# Mutating a minibinder against a Sphingobacterium restriction enzyme domain protein

The target is a type I restriction enzyme R protein N-terminal domain-containing protein from Sphingobacterium.

Target sequence: MFRPVPLNLPPFPAKISKKQDQYFIFDELRKKHLLLTPEEWVRQHWVSHLNKHYQYPMALMKIEGGLSLNSLQKRSDLVVYDREGSRVLLAEFKAPSVKITEKTFEQIANYNSIYKIPLLLVSNGIEHYYCRIDFEEEKFTFITELPSFGQENFGY

Starting binder: MKKKKYEAEIFYPPGGKNPEKLIKLVLFLFKKIFDNPANFFIFDVKPRRTSGGDRTITIYLEKEV

All structures and binding effects here are computed, and it would take experiments to confirm them.

## 1. F28T, F30I, I33L

Predicted affinity falls sharply with F28T, F30I and I33L. In the binder's helix, Thr28 loses the phenylalanine's contact with target Glu102, while Ile30 still touches target Phe140. Leu33, just past the helix, adds target Asn112 and Ser113. Removing two aromatic rings may cost too much buried surface.

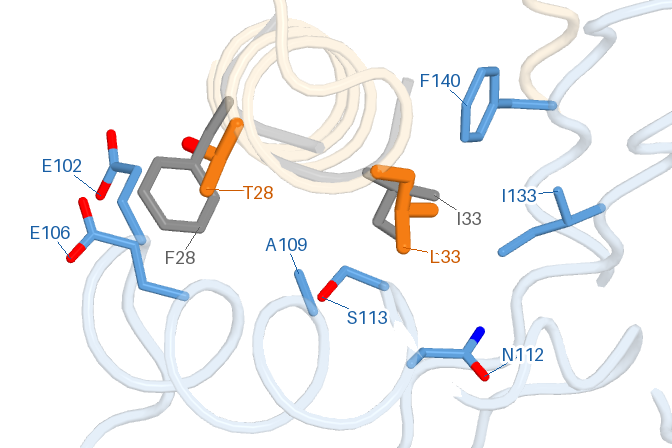
I33L and F28T near Glu102, Glu106, Asn112 and Phe140, with old side chains gray, new ones orange and target residues blue. In every panel, a dashed line is a polar contact in that particular model; the discussion ignores those that don't recur across predictions.

## 2. Y6F, E7N, L29V, F30Y

Combining Y6F, E7N, L29V and F30Y also lowers predicted affinity steeply. Phe6, on the binder's first strand, loses target Glu138, and the shorter Val29 no longer reaches target Phe142. Tyr30 hydrogen-bonds to Glu138's backbone, but thinner packing on the target's phenylalanines probably outweighs that.

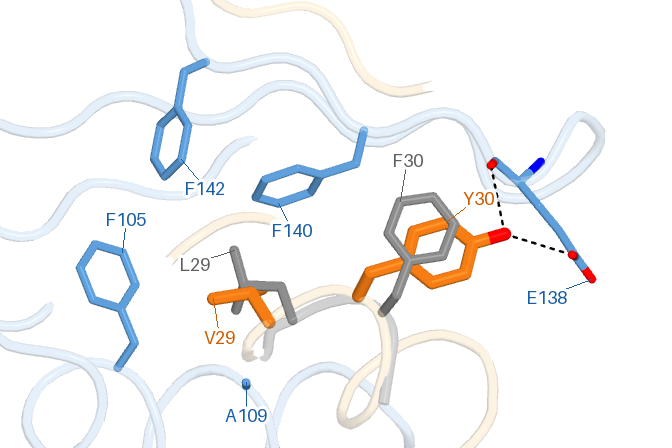
L29V and F30Y beside target Phe105, Glu138, Phe140 and Phe142.

## 3. A8I, E9L, K32H, F34Y

With A8I, E9L, K32H and F34Y, predicted affinity falls. Leu9 and His32 give up salt bridges to target Lys139 and Glu106, respectively. Tyr34 hydrogen-bonds to target Glu138 but leaves Ile133 and Phe135, plausibly a poor trade for a hydrophobic contact.

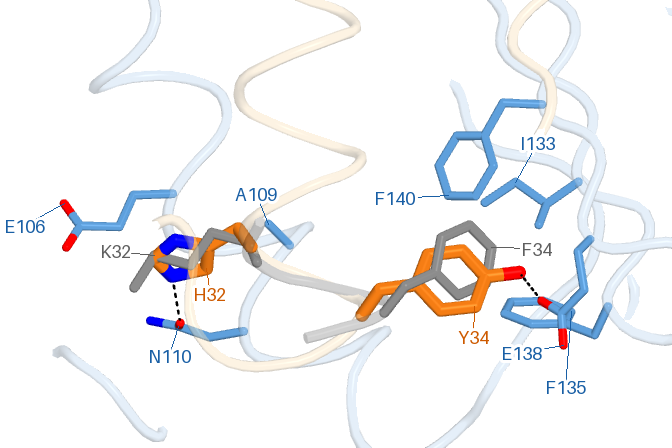
F34Y and K32H with target Glu106, Asn110, Ile133, Phe135 and Glu138.

## 4. E9D, K24L, L25I

E9D, K24L and L25I leave predicted affinity about level, so the parent stays. Asp9 keeps the salt bridge to target Lys139, Leu24 remains peripheral, and Ile25 exchanges target Tyr129 for Thr101 while still packing against Phe105 and Phe142.

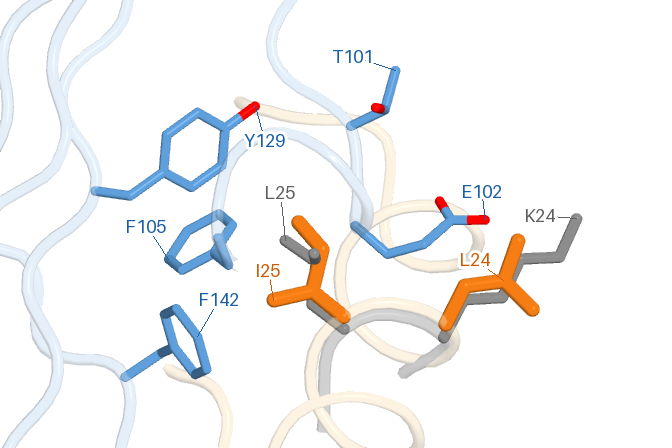
L25I and K24L near target Thr101, Glu102, Phe105 and Tyr129.

## 5. Y6Q, E7N, F11Y, K32E

Predicted affinity drops for Y6Q, E7N, F11Y and K32E. Tyr11 preserves the phenylalanine's contacts, and Gln6 adds a hydrogen bond to target Glu138. The likeliest problem is Glu32, which replaces a salt bridge with a negative charge near target Glu106.

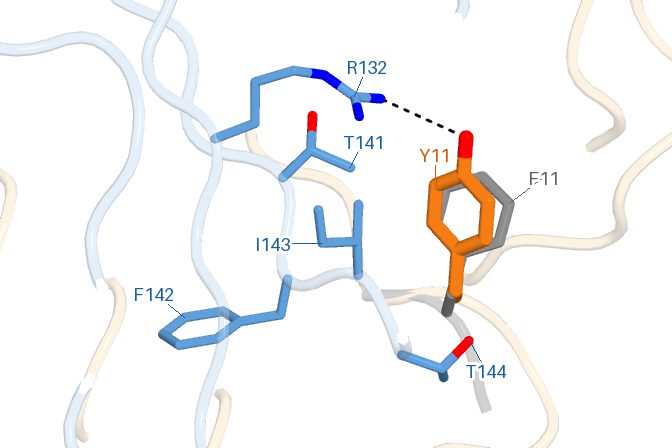
F11Y beside target Thr141, Phe142 and Ile143.

## 6. E7S, E9I, P13Y, K21L

E7S, E9I, P13Y and K21L make little difference to predicted affinity and are not kept. Ile9 loses its salt bridge but retains backbone hydrogen bonds to target Phe140 and Phe142. Leu21 trades polar contacts for packing on target Thr101 and Tyr129, and Tyr13 rests against Thr144. Gains and losses may cancel.

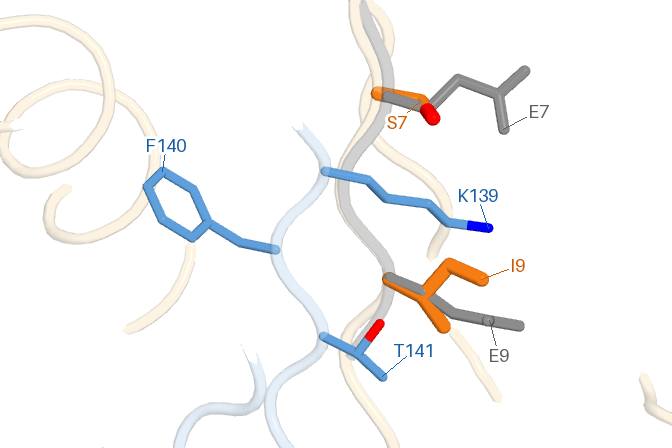
E9I and E7S along target Lys139, Phe140 and Thr141.

## 7. V26T, K32Y

The pair V26T and K32Y lowers predicted affinity. Thr26 contacts target Phe140 where valine contacted Phe142. Tyr32 replaces the salt bridge to target Glu106 with a hydrogen bond and adds packing on Asn110. Either exchange could be responsible.

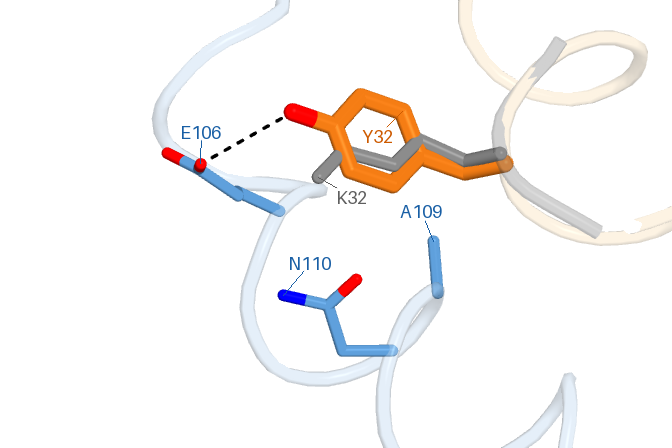
K32Y facing target Glu106, Ala109 and Asn110.

## 8. E7M, A8G, E9D

A large fall in predicted affinity follows E7M, A8G and E9D. Met7 gains a backbone hydrogen bond, but Gly8 loses alanine's packing on target Phe140, and the salt bridge from position 9 disappears. Since Asp9 kept that bridge in variant 4, a flexible glycine loosening the strand is a reasonable suspect.

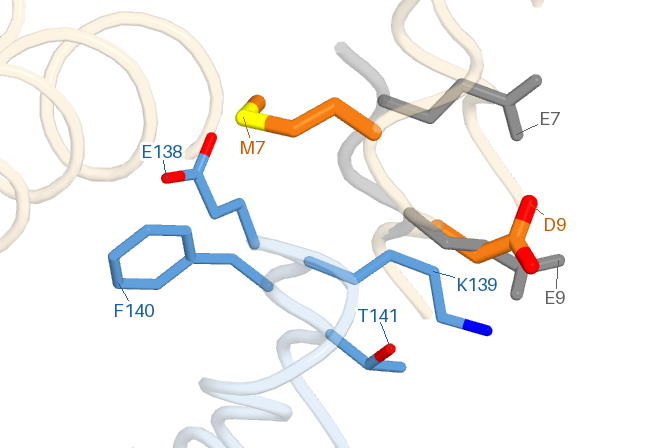
E9D and E7M beside target Glu138, Lys139 and Phe140.

## 9. K24R, L27V, L29M, I33L

Predicted affinity rises with K24R, L27V, L29M and I33L, making this the new parent. Arg24 forms a salt bridge with target Glu102, which lysine only grazed. Flexible Met29 trades target Phe142 for Ala109, Leu33 adds Asn112 and Ile133, and Val27 stays off the interface. Both the charge pair and the repacking may help.

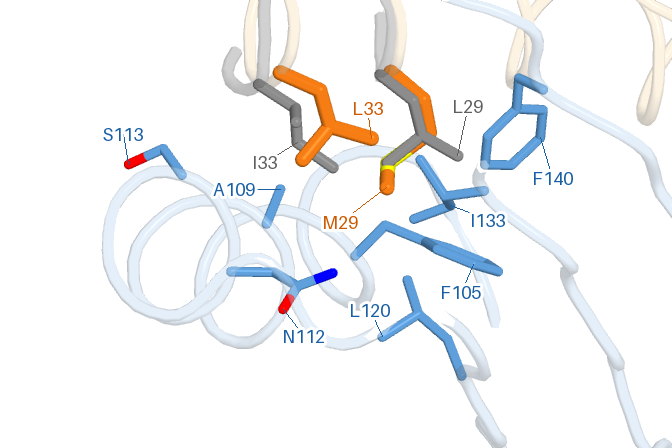
I33L and L29M among target Phe105, Ala109, Asn112, Ile133 and Phe140.

## 10. E9Q, M29Q, F30S

E9Q, M29Q and F30S send predicted affinity far below the parent's. No reliable bound structure emerges, so the new contacts are unknown. Met29 and Phe30 both covered target Phe140, and polar replacements probably suit that ring poorly.

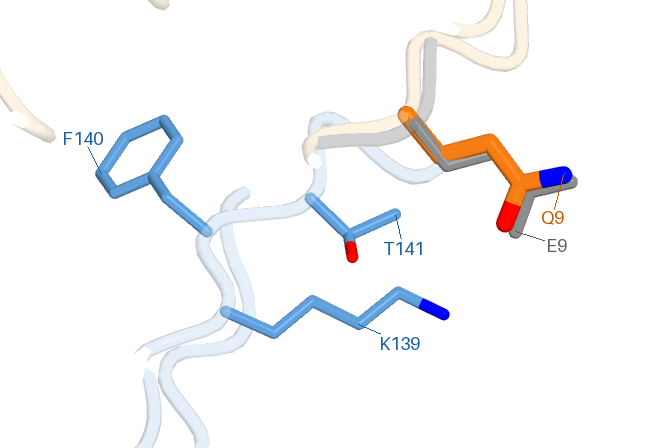
E9Q with target Lys139, Phe140 and Thr141.

## 11. I10M, K32L, F34L

For I10M, K32L and F34L, predicted affinity falls heavily, again without a trustworthy pose. In the parent, Ile10 packs against target Phe142, Lys32 pairs with Glu106, and Phe34 covers Ile133 and Phe135. Any of these could have been disrupted.

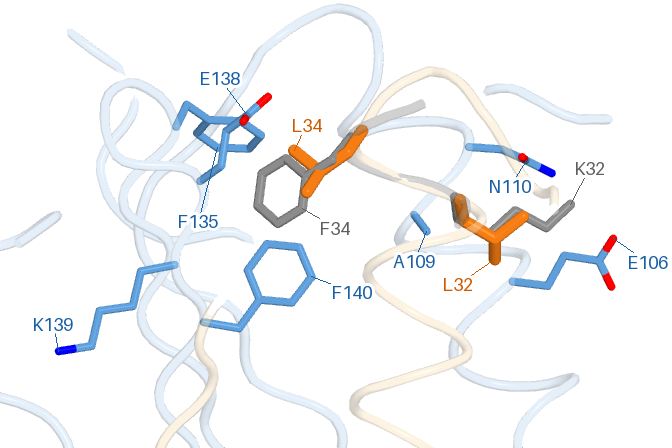
K32L and F34L near target Glu106, Ala109, Phe135 and Glu138.

## 12. E9T, L25N, K32I

E9T, L25N and K32I reduce predicted affinity sharply. Thr9 and Ile32 each forfeit a salt bridge. Asn25 loses target Tyr129 and Phe142, suggesting that a polar amide is a poor substitute for leucine among these aromatic rings.

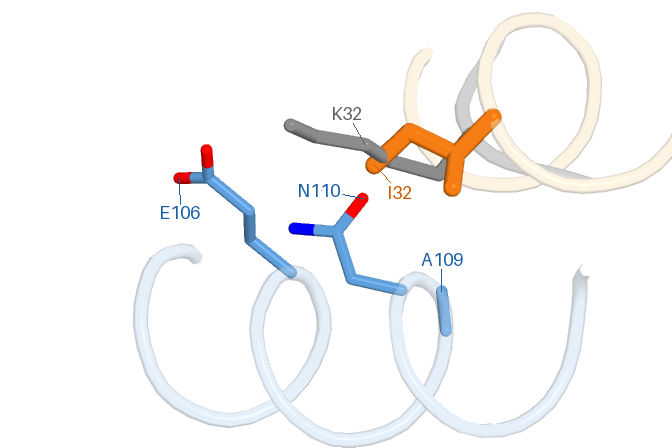
K32I beside target Glu106, Ala109 and Asn110.

## 13. F11L, L25G, F28M, M29Y

Predicted affinity plunges with F11L, L25G, F28M and M29Y, and the binder's placement is uncertain. Gly25 removes a side chain that touched four target residues and may destabilize the helix. Tyr29 could also crowd the space by target Phe105 and Phe140.

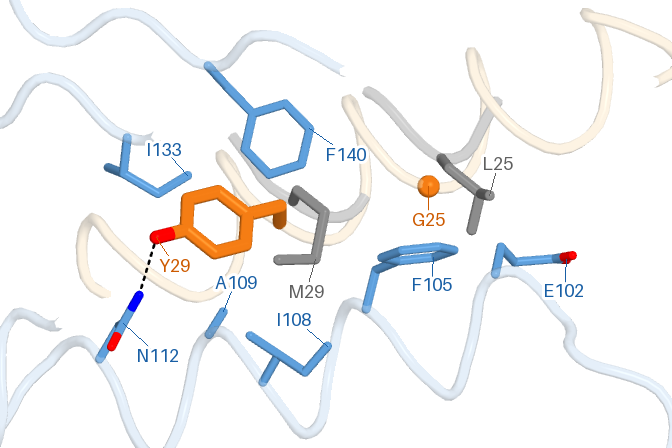
M29Y and L25G near target Glu102, Phe105, Ala109 and Phe140.

## 14. V26T, K32Y

On the current parent, V26T and K32Y raise predicted affinity, and both are kept. Thr26 holds target Phe140 but loses Phe142, while Tyr32 hydrogen-bonds to Glu106 and packs on Asn110. These contacts match those in variant 7, so they don't explain the reversal. The background evidently matters, perhaps through neighboring Met29 and Leu33.

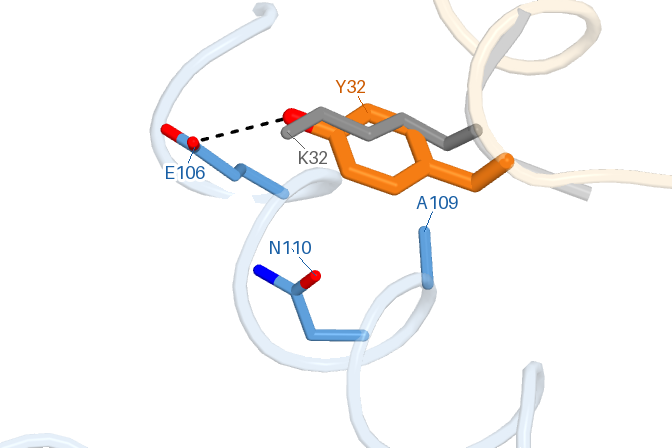
K32Y against target Glu106, Ala109 and Asn110.

## 15. E9K, R24A, F30W

With E9K, R24A and F30W comes a steep fall in predicted affinity. Lys9 puts a positive charge near target Lys139, and both the salt bridge and the backbone pairing there disappear. Ala24 loses the bridge to target Glu102, and Trp30 swaps packing on Phe140 for a hydrogen bond to Glu138's backbone.

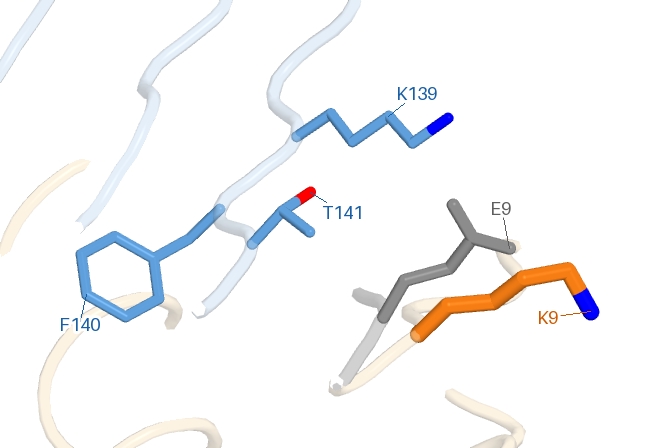
E9K near target Lys139, Phe140 and Thr141.

## 16. E9K, I10F, L22W, T26M

E9K, I10F, L22W and T26M cut predicted affinity drastically, leaving no dependable pose. Repulsion from target Lys139 may contribute again. The other three mutations enlarge side chains facing target Tyr129, Phe140 and Phe142, which could overfill the interface.

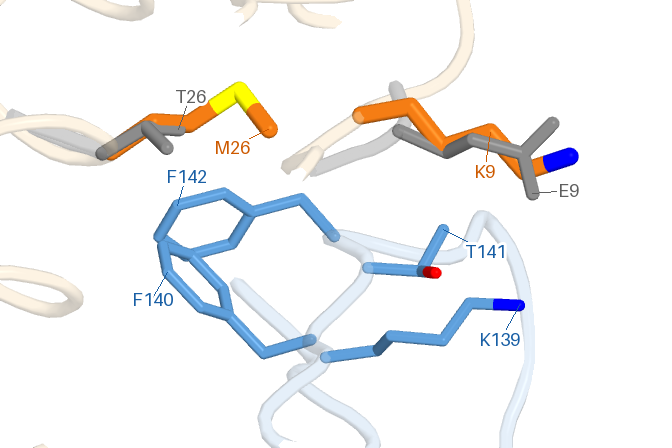
E9K and T26M by target Lys139, Phe140 and Phe142.

## 17. F11Y, P13K, F28T

F11Y, P13K and F28T increase predicted affinity and give the next parent. Tyr11 keeps its backbone bond to target Phe142 but loses Ile143, Lys13 touches Thr144 as proline did, and Thr28 loses Glu102. These contacts offer no clear explanation, though Leu33 gains target Ala109, Asn112 and Phe135 while leaving Phe140. Unlike variant 1, this one pairs Thr28 with an intact Phe30.

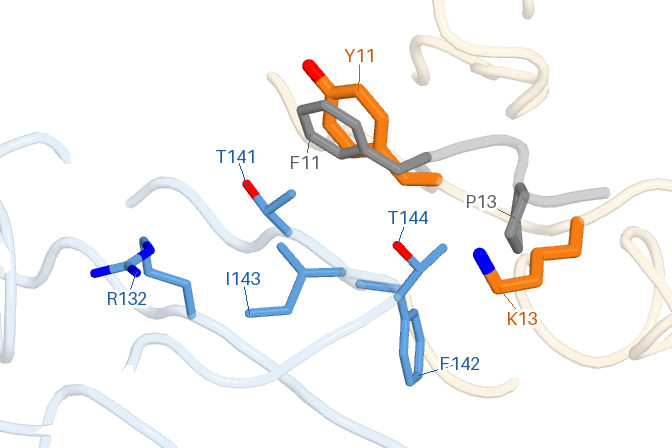
F11Y and P13K along target Thr141, Phe142, Ile143 and Thr144.

## 18. E9D, L22N, T26G

Predicted affinity falls a long way with E9D, L22N and T26G. Asn22 largely withdraws from target Tyr129 and Phe142, and Gly26 from Phe140. Asp9 keeps its backbone bonds but makes no salt bridge. Lost helix packing seems the likelier cause, since aspartate was tolerated in variant 4.

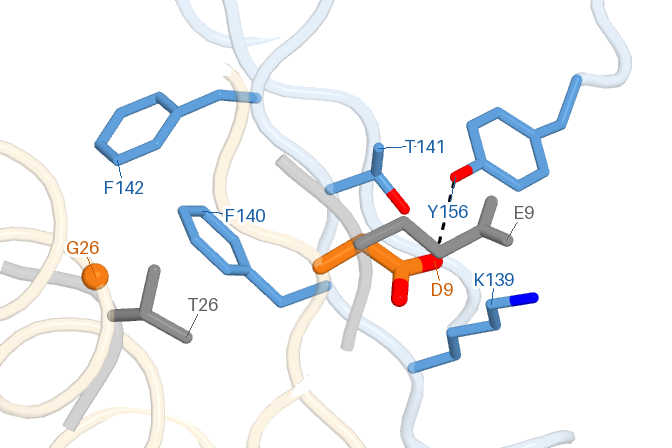
E9D and T26G near target Lys139, Phe140 and Phe142.

## 19. E9D, T28V, N36G

E9D, T28V and N36G lift predicted affinity and are kept. Asp9 holds the bridge to target Lys139 and adds packing on Thr141. Val28, a nonpolar counterpart of threonine, regains target Glu102. Gly36 gives up a hydrogen bond to target Asn110, while Tyr32 recovers one to Glu106. No single mutation can be credited.

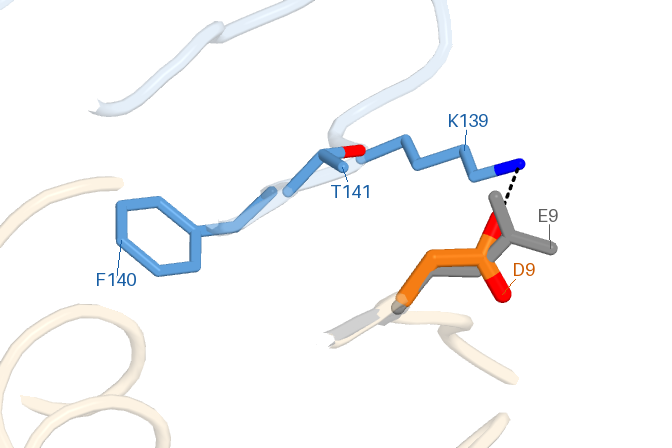
E9D beside target Lys139, Phe140 and Thr141.

## What this target wants

Variant 19 is the best design, with a confidently modelled interface and predicted affinity far above the start. It carries E9D, F11Y, P13K, K24R, V26T, L27V, F28V, L29M, K32Y, I33L and N36G.

Final binder: MKKKKYEADIYYKPGGKNPEKLIRLTVVMFKYLFDGPANFFIFDVKPRRTSGGDRTITIYLEKEV

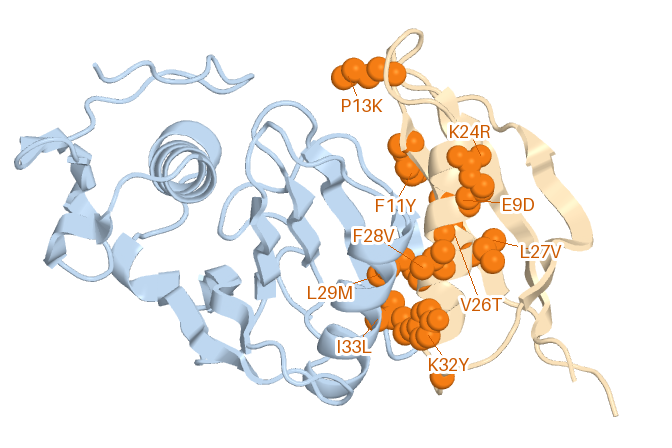
The final complex, with the target pale blue, the binder pale orange and side chains that differ from the start as orange spheres.

The predictions favor a binder strand that pairs with the backbone of target Phe140 and Phe142 through positions 9 and 11. An acidic residue at 9 complements target Lys139, although a variant with isoleucine there holds level. The best design keeps isoleucine at 10 and an aromatic ring at 11.

They also favor hydrophobic cover over target Phe105, Tyr129, Ile133, Phe135, Phe140 and Phe142, supplied by binder Leu22, Leu25, Met29, Phe30, Leu33 and Phe34. At the acidic edge, binder Arg24 pairs with target Glu102, and lysine or tyrosine at 32 meets Glu106, depending on the background. Small side chains suffice at 26 and 28 in the later designs.

The changes to avoid, all inferred from combined mutations, are lysine at 9, glutamate at 32, glycine at 8, 25 or 26, polar residues at 22, 25, 29 or 30, and several bulky replacements at once around target Phe140 and Phe142.